# Substitutions in a minibinder against a bacterial thioredoxin

The binder covers a surface of thioredoxin from a Candidatus Fermentithermobacillaceae bacterium that comprises the Cys-Pro-Trp-Cys motif, neighboring loops and a nearby helix. All structures and binding outcomes described here come from computation, not from experiment.

Target sequence: MANWSEPTKPSGGRRFQAMGLAMILAFVGFWYLWEARLSRTENPGSQVVDVSPDALSEMLEQGKPIVLEFYTNGCPWCDAIEPELERLSQNYGKQIIVAKMNAEKYYVEAGKYRISGVPALVLIDADGSALAIASGYREFDEIVEILKNYEFIK

Starting 69-residue binder: MEKLTVMARISGFDDFDEDGNALIDYKFLYLELDPEDFDRAEEVARELVEEYLKENGIKYESIEVFVQQ

The predicted pose of the binder on its target:
């Protein structure tokens, strides 16, 4: 019988429990502060920008082609393509914009692009024309090859 | 005449890879509903999607329906 609000178990003593709890709370507090510091480290040049339809329209004013991923939450293949798209943004961000849009939240917009499943990449040229849709997970090198074929990147 | 666009998200489709694209997790179907069905949009959309999948012999594990927020 263990009731830590009452002294019914002599092994372990309340003093040892209080010390153990204080050490646990100190480690949890340290861990929380450590994660907060890591969260302040942003890499905006390598992030895939999560956009609404309105934000996407504003990005087109930059005069660059856009690679737009449609995704959903709870989508393992969408999670798997994210690092590939981040690498794409890191290597080609001067030539293209890499963005993502939630297909469940913005399903009317997804329907306008005829997105029949996720993940999917839409290749939007600088004037706003959707040139192609690539369905399914793709590695960085394959995406680069596709983009070169569409002259989005050198 | 105003319509309501609804999207059904389908998982467990047994033919996800008909074109060699086994690397998706979800497929989408879009429907437009007439005003008489707005009160029951999710139920109506689910019934229509289930009927479509059954008529075409398409197996699935789940359907989730999304109606405007």

Each mutant is built on and compared with the template, the best design so far. Substitutions carry forward only when a mutant becomes the template. Substituted residues always belong to the binder.

## 1. Tyr30His

Tyr30, in the second strand, packs against target Gly111 and hydrogen-bonds to the backbone of Ile115. With histidine here, the binder is predicted to bind far worse. No reliable pose emerges, possibly because the shorter ring cannot reproduce tyrosine's fit.

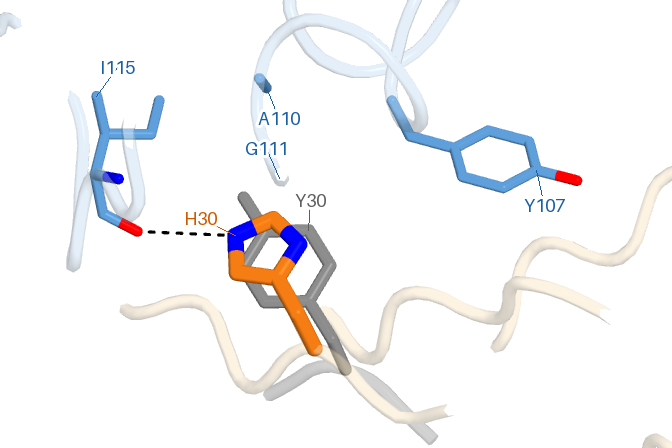
Tyr30His near target Tyr107, Ala110, Gly111 and Ile115, with the old side chain gray, the new one orange and target residues blue. Only one of the repeated predictions is pictured each time, with dashes for its possible hydrogen bonds; the discussion ignores those that don't recur across predictions.

## 2. Ile24Leu

Loop residue Ile24 rests on target Val118. Leucine leaves predicted binding essentially unchanged. It also reaches target Gly117, Pro119, Ser135 and Gly136, but the wider contact brings no evident gain, and isoleucine stays.

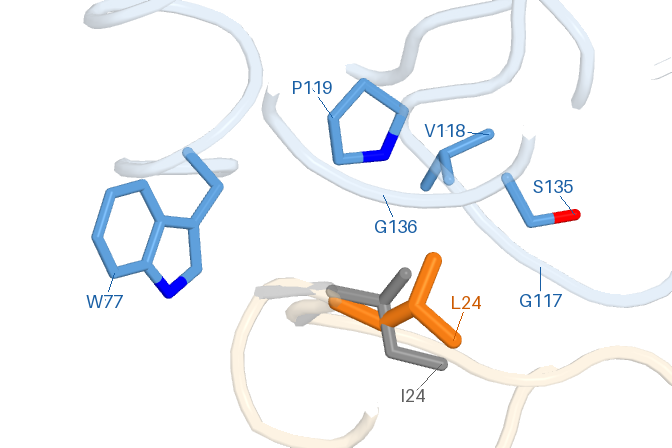
Ile24Leu with target Gly117, Val118, Pro119, Ser135 and Gly136.

## 3. Asp25Phe

Asp25, in the same loop, lies against target Cys75, Pro76 and Trp77. Its side chain hydrogen-bonds to the Trp77 backbone, and its main chain pairs with that of Val118. Phenylalanine is computed to be highly unfavorable. The binder cannot be placed with confidence, probably because a bulky ring with no hydrogen-bonding group is ill suited to this polar backbone site.

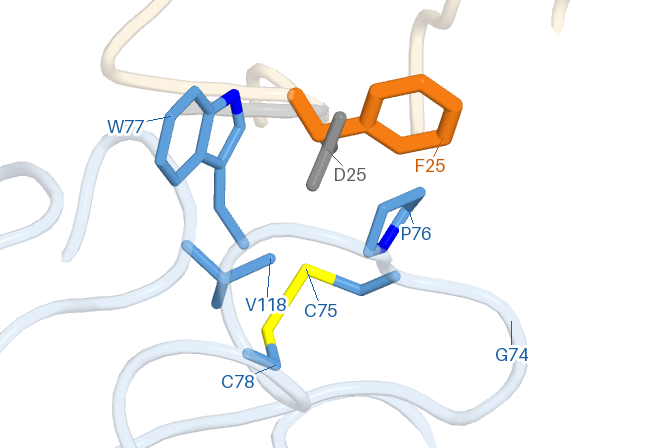
Asp25Phe beside target Cys75, Pro76, Trp77 and Val118.

## 4. Asp25Glu

Glutamate lengthens the acidic side chain that meets target Cys75, Pro76 and Trp77. The modelled interface deteriorates. Glu25 keeps aspartate's contacts and binder Ile24 gains one with target Gly117, so the contacts do not explain the decline. The longer, more flexible chain may be costlier to hold in place.

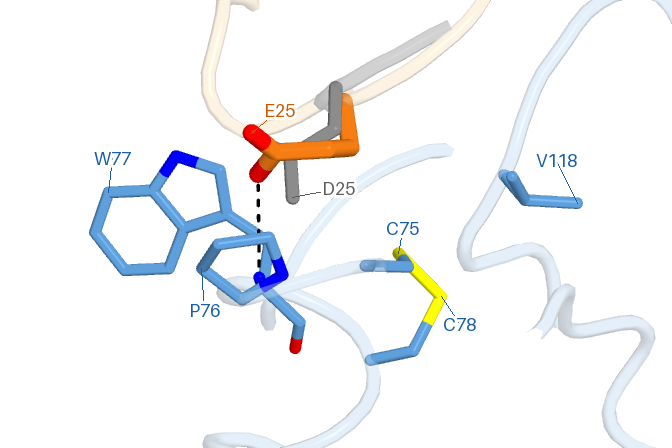
Asp25Glu beside target Cys75, Pro76, Trp77 and Val118.

## 5. Phe28Glu

Phe28, in the second strand, packs against target Thr72, Ala103 and the stretch from Ile115 to Val118, and shares a backbone hydrogen bond with Ser116. The glutamate mutant is expected to be a much weaker binder. Its pose is uncertain, consistent with the cost of putting a charge into a largely nonpolar pocket.

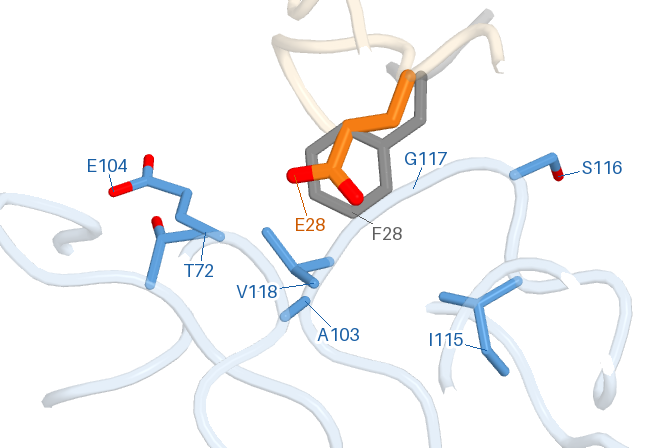
Phe28Glu, laid onto the template's pose, among target Thr72, Ala103, Ile115 and Val118.

## 6. Lys27Phe/Gln68Thr

Lys27, in the second strand, only grazes target Ser116 and Gly117, while Gln68, near the C-terminus, hydrogen-bonds through its backbone to target Tyr107. The double mutant is predicted to bind worse. It has no dependable pose, and the effects of the two substitutions cannot be separated.

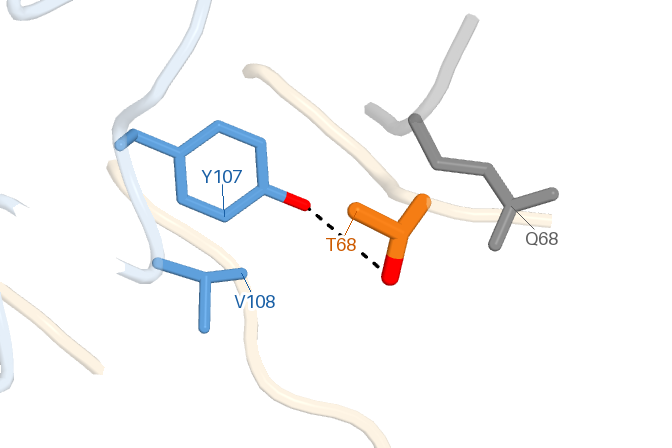
Gln68Thr near target Tyr107 and Val108.

## 7. Thr5Ser/Lys27Thr

Thr5, in the first strand, packs on target Tyr107 and Val108 and hydrogen-bonds to Tyr107 through its backbone; Lys27 skims target Ser116 and Gly117. Together the substitutions are computed to be unfavorable. Ser5 retains the hydrogen bond but loses the packing, and Thr27 remains peripheral. The missing methyl group at position 5 may matter, although the loss of lysine could also be responsible.

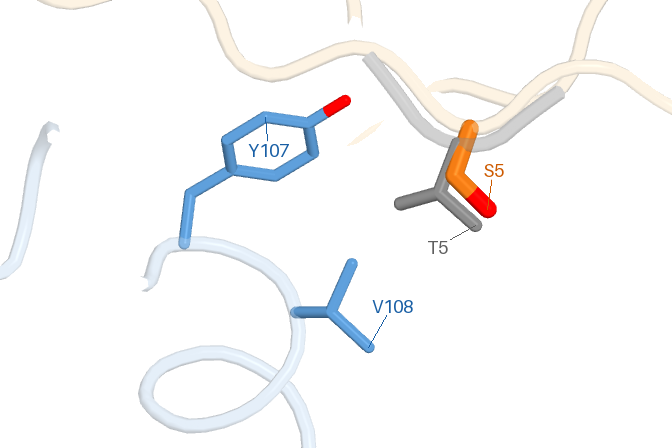
Thr5Ser beside target Tyr107 and Val108.

## 8. Leu23Ala/Tyr26Ile

Loop residue Leu23 contacts target Trp77 and Tyr137 and pairs with the Tyr137 backbone. Tyr26 packs on target Gly74, Cys75 and Val118, hydrogen-bonding to Gly74 through its side chain and to Val118 through its main chain. The modelled interface deteriorates sharply, and no convincing pose remains. Isoleucine cannot replace the tyrosine hydroxyl, a plausible cause, though neither substitution is tested alone.

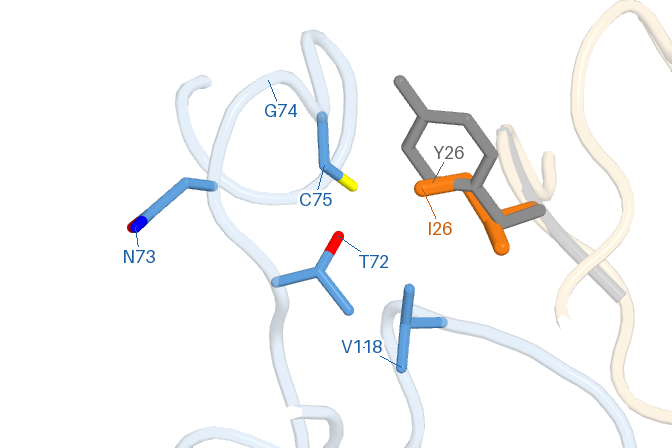
Tyr26Ile near target Thr72, Gly74, Cys75 and Val118.

## 9. Leu23Gly

Glycine removes the side chain that lies against target Trp77 and Tyr137. This mutant is predicted to bind better and becomes the template. Gly23 keeps the backbone hydrogen bond with Tyr137, while binder Ile24 trades contact with target Val118 for Gly136. Leucine's packing thus appears dispensable, and glycine's backbone freedom may let the loop settle more comfortably.

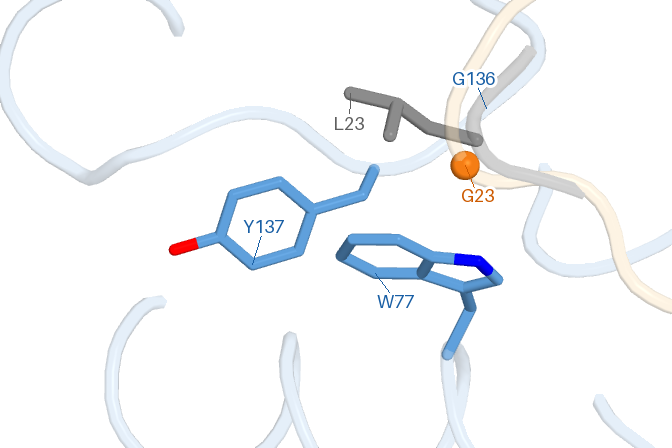
Leu23Gly beside target Trp77, Gly136 and Tyr137.

## 10. Tyr30His

In the Gly23 template, Tyr30 packs on target Gly111 and Ile115 and hydrogen-bonds to the Ile115 backbone. Histidine is expected to give a weaker binder. The pose shifts, and His30 touches target Ala110 and Gly111 but loses its hold on Ile115, suggesting that tyrosine's reach is useful.

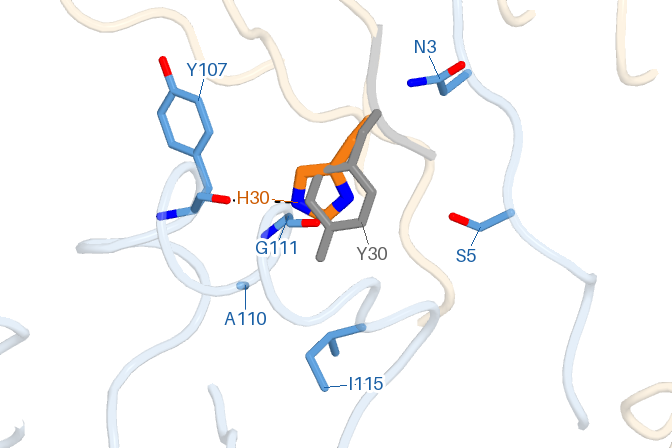
Tyr30His, with the old binder laid onto the new pose, near target Tyr107, Ala110, Gly111 and Ile115.

## 11. Asp25Ser

Serine replaces the aspartate that lies against target Cys75, Pro76 and Trp77. The change is computed to be about neutral and is not retained. Ser25 loses contact with Pro76 but preserves the hydrogen bonds to the Trp77 and Val118 backbones. A short polar side chain appears to suffice, with no need for a charge.

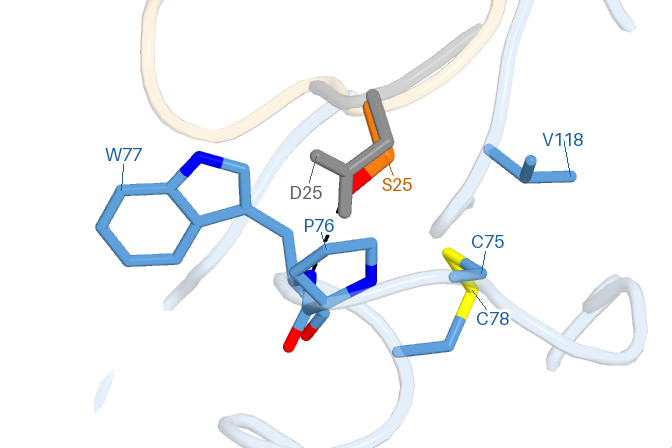
Asp25Ser beside target Cys75, Pro76, Trp77 and Val118.

## 12. Phe28Leu/Phe66Leu

Phe28 occupies the pocket bounded by target Thr72, Ala103 and Ile115 to Val118, and Phe66, in the third strand, rests on target Glu104 and Tyr107. With leucine at both positions, the modelled interface deteriorates. Leu28 contacts only Ser116, keeping the backbone hydrogen bond, and Leu66 only Glu104. Binder Tyr30 also stops packing on target Ile115, although Ile24 gains target Gly117. The smaller side chains probably underfill their sites, but their separate contributions are unknown.

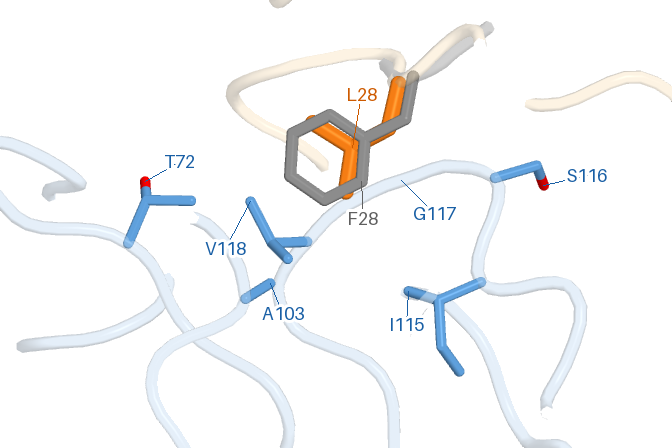
Phe28Leu among target Thr72, Ala103, Ile115, Ser116 and Val118.

## 13. Met7Gln

Met7, in the first strand, packs against target Glu104 and Tyr107. The glutamine mutant is predicted to bind much worse. The binder shifts and Gln7 keeps only Tyr107, while binder Thr5 loses target Val108 and Ile24 picks up target Gly117. The two side chains are similar in length, so the polar amide is the likely problem.

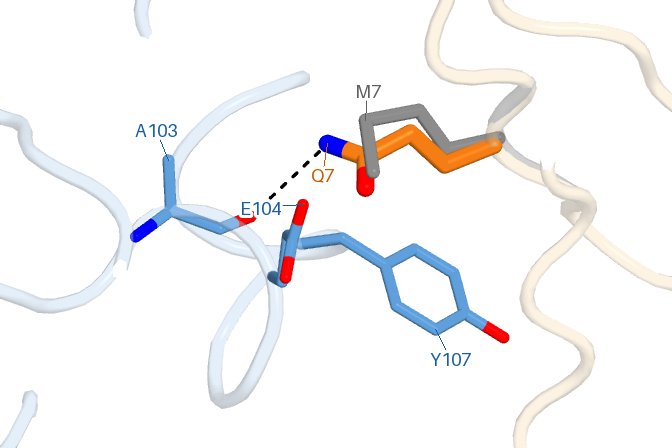
Met7Gln, with the old binder laid onto the new pose, near target Ala103, Glu104 and Tyr107.

## 14. Thr5Pro/Ile24Leu

Thr5 lies against target Tyr107 and Val108, and Ile24 now rests on target Ser135 and Gly136. The modelled interface improves, and this mutant becomes the template. Pro5 packs on Val108 and keeps the backbone hydrogen bond to Tyr107, though not the packing against it. Leu24 adds target Gly117, Val118 and Pro119. Proline's rigidity and leucine's spread may each help, but Ile24Leu alone made no difference in the Leu23 background, and neither is isolated here.

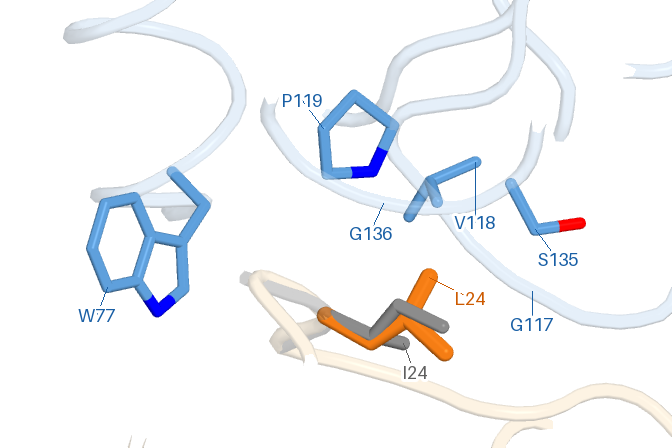
Ile24Leu with target Gly117, Val118, Pro119, Ser135 and Gly136.

## 15. Lys27Ile/Tyr30His

Lys27 still brushes target Ser116 and Gly117, while Tyr30 packs on target Ala110, Gly111 and Ile115 and hydrogen-bonds to the Ile115 backbone. The pair is computed to be unfavorable. Ile27 stays peripheral, His30 keeps the hydrogen bond but not the Ile115 packing, and binder Gln68 loses a hydrogen bond to the backbone of target Lys105. The result agrees with the earlier histidine mutants, but either substitution could contribute.

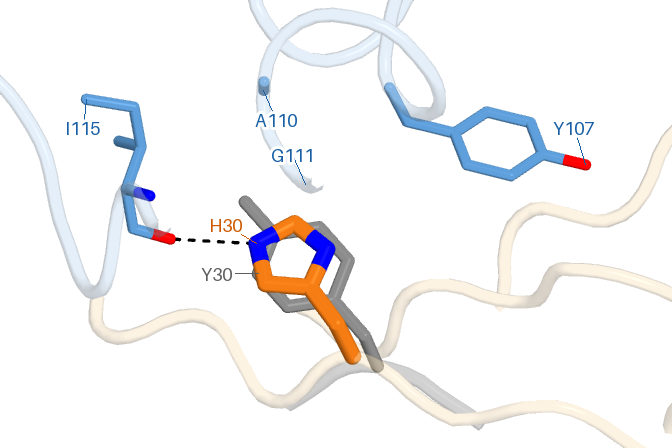
Tyr30His near target Tyr107, Ala110, Gly111 and Ile115.

## 16. Lys27Ile

Isoleucine alone replaces the lysine at the fringe of target Ser116 and Gly117. A far weaker binder is expected. Ile27 makes the same marginal contact, and binder Leu24 loses target Ser135, which hardly accounts for so large a drop. Lysine may matter through its charge or through the binder's own structure.

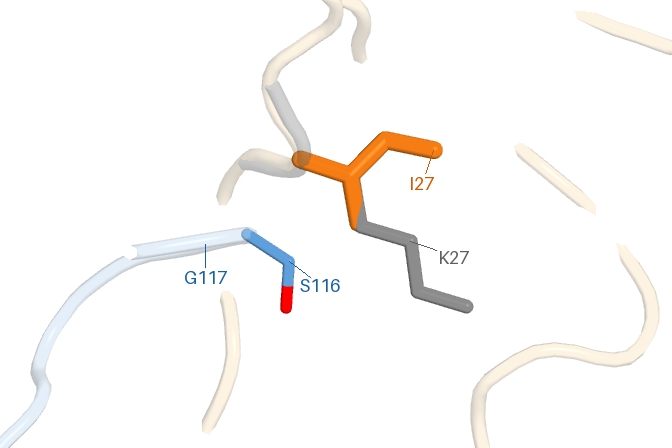
Lys27Ile beside target Ser116 and Gly117.

## 17. Asp25Ser

Serine again replaces the aspartate facing target Cys75, Pro76 and Trp77, now alongside Pro5 and Leu24. Predicted binding stays about level, and aspartate is kept. Ser25 gives up Pro76 and binder Leu24 gives up target Ser135, but the hydrogen bonds to the Trp77 and Val118 backbones persist, which probably explains the tolerance.

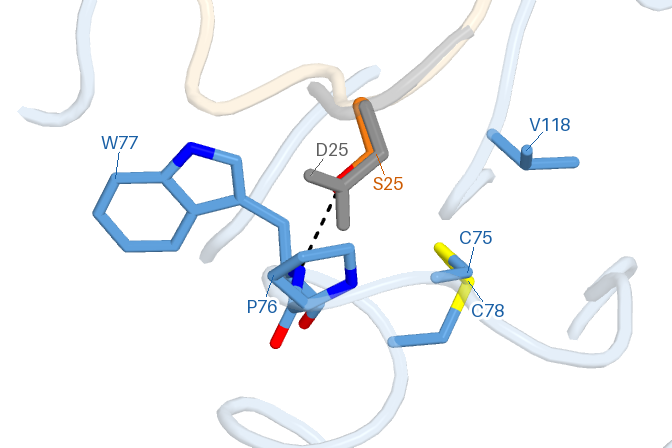
Asp25Ser, with the old binder laid onto the new pose, beside target Cys75, Pro76, Trp77 and Val118.

## 18. Leu4Ile

Leu4, in the first strand, has no persistent contact with the target. The isoleucine mutant is predicted to bind worse. Ile4 likewise lacks steady contact, so any effect is presumably indirect, perhaps through packing within the binder.

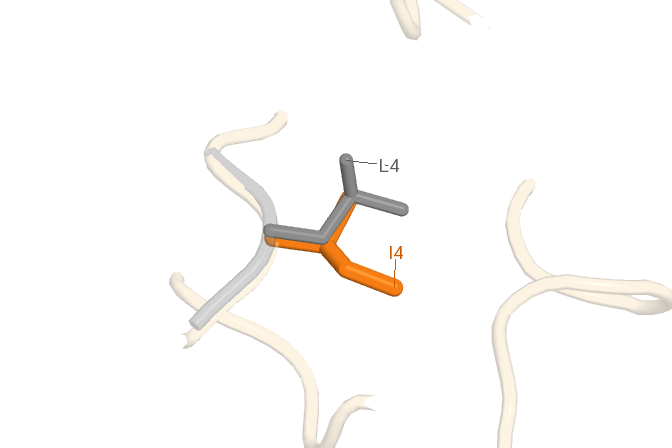
Leu4Ile, with no target residue close enough to be drawn.

## The best design and what the target favors

The best design is mutant 14, which carries Thr5Pro/Leu23Gly/Ile24Leu. It is predicted to bind far better than the starting binder, and its interface is modelled with confidence.

Final sequence: MEKLPVMARISGFDDFDEDGNAGLDYKFLYLELDPEDFDRAEEVARELVEEYLKENGIKYESIEVFVQQ

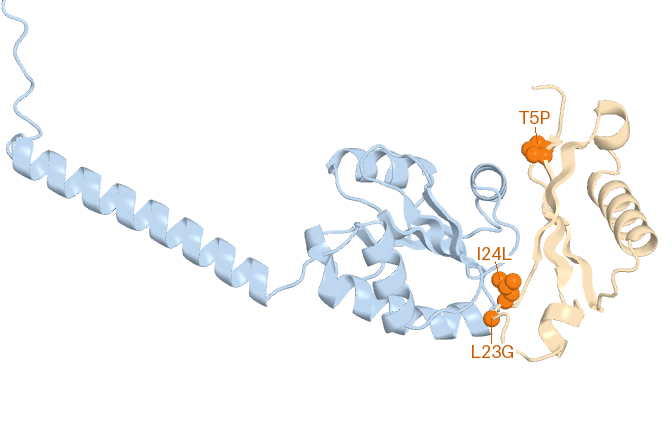
The final complex, with the target pale blue, the binder pale orange and side chains that differ from the start shown as orange spheres.

The predictions favor a binder whose main chain hydrogen-bonds to the backbones of target Ser116, Val118 and Tyr137, through binder positions 28, 25 and 26, and 23 respectively. Along this stretch, glycine is preferred to leucine at 23, and either leucine or isoleucine serves at 24. Position 25 suits a short polar residue, aspartate or serine, that can hydrogen-bond to the target Trp77 backbone. Tyrosine at 26 reaches target Gly74, phenylalanine at 28 fills the pocket by target Ala103 and Ile115, and tyrosine at 30 both packs on and hydrogen-bonds to Ile115.

Against the target helix around Tyr107, the favored design presents nonpolar Pro5, Met7 and Phe66, with binder Arg9 forming a salt bridge to target Glu104. Support for Pro5, Tyr26 and Phe66 comes only from paired substitutions, and Arg9 is untested.

The predictions argue against long or bulky side chains at 25, an acid at 28, histidine at 30 and a polar amide at 7. They also favor keeping Lys27 and Leu4, even though these residues make little or no contact with the target.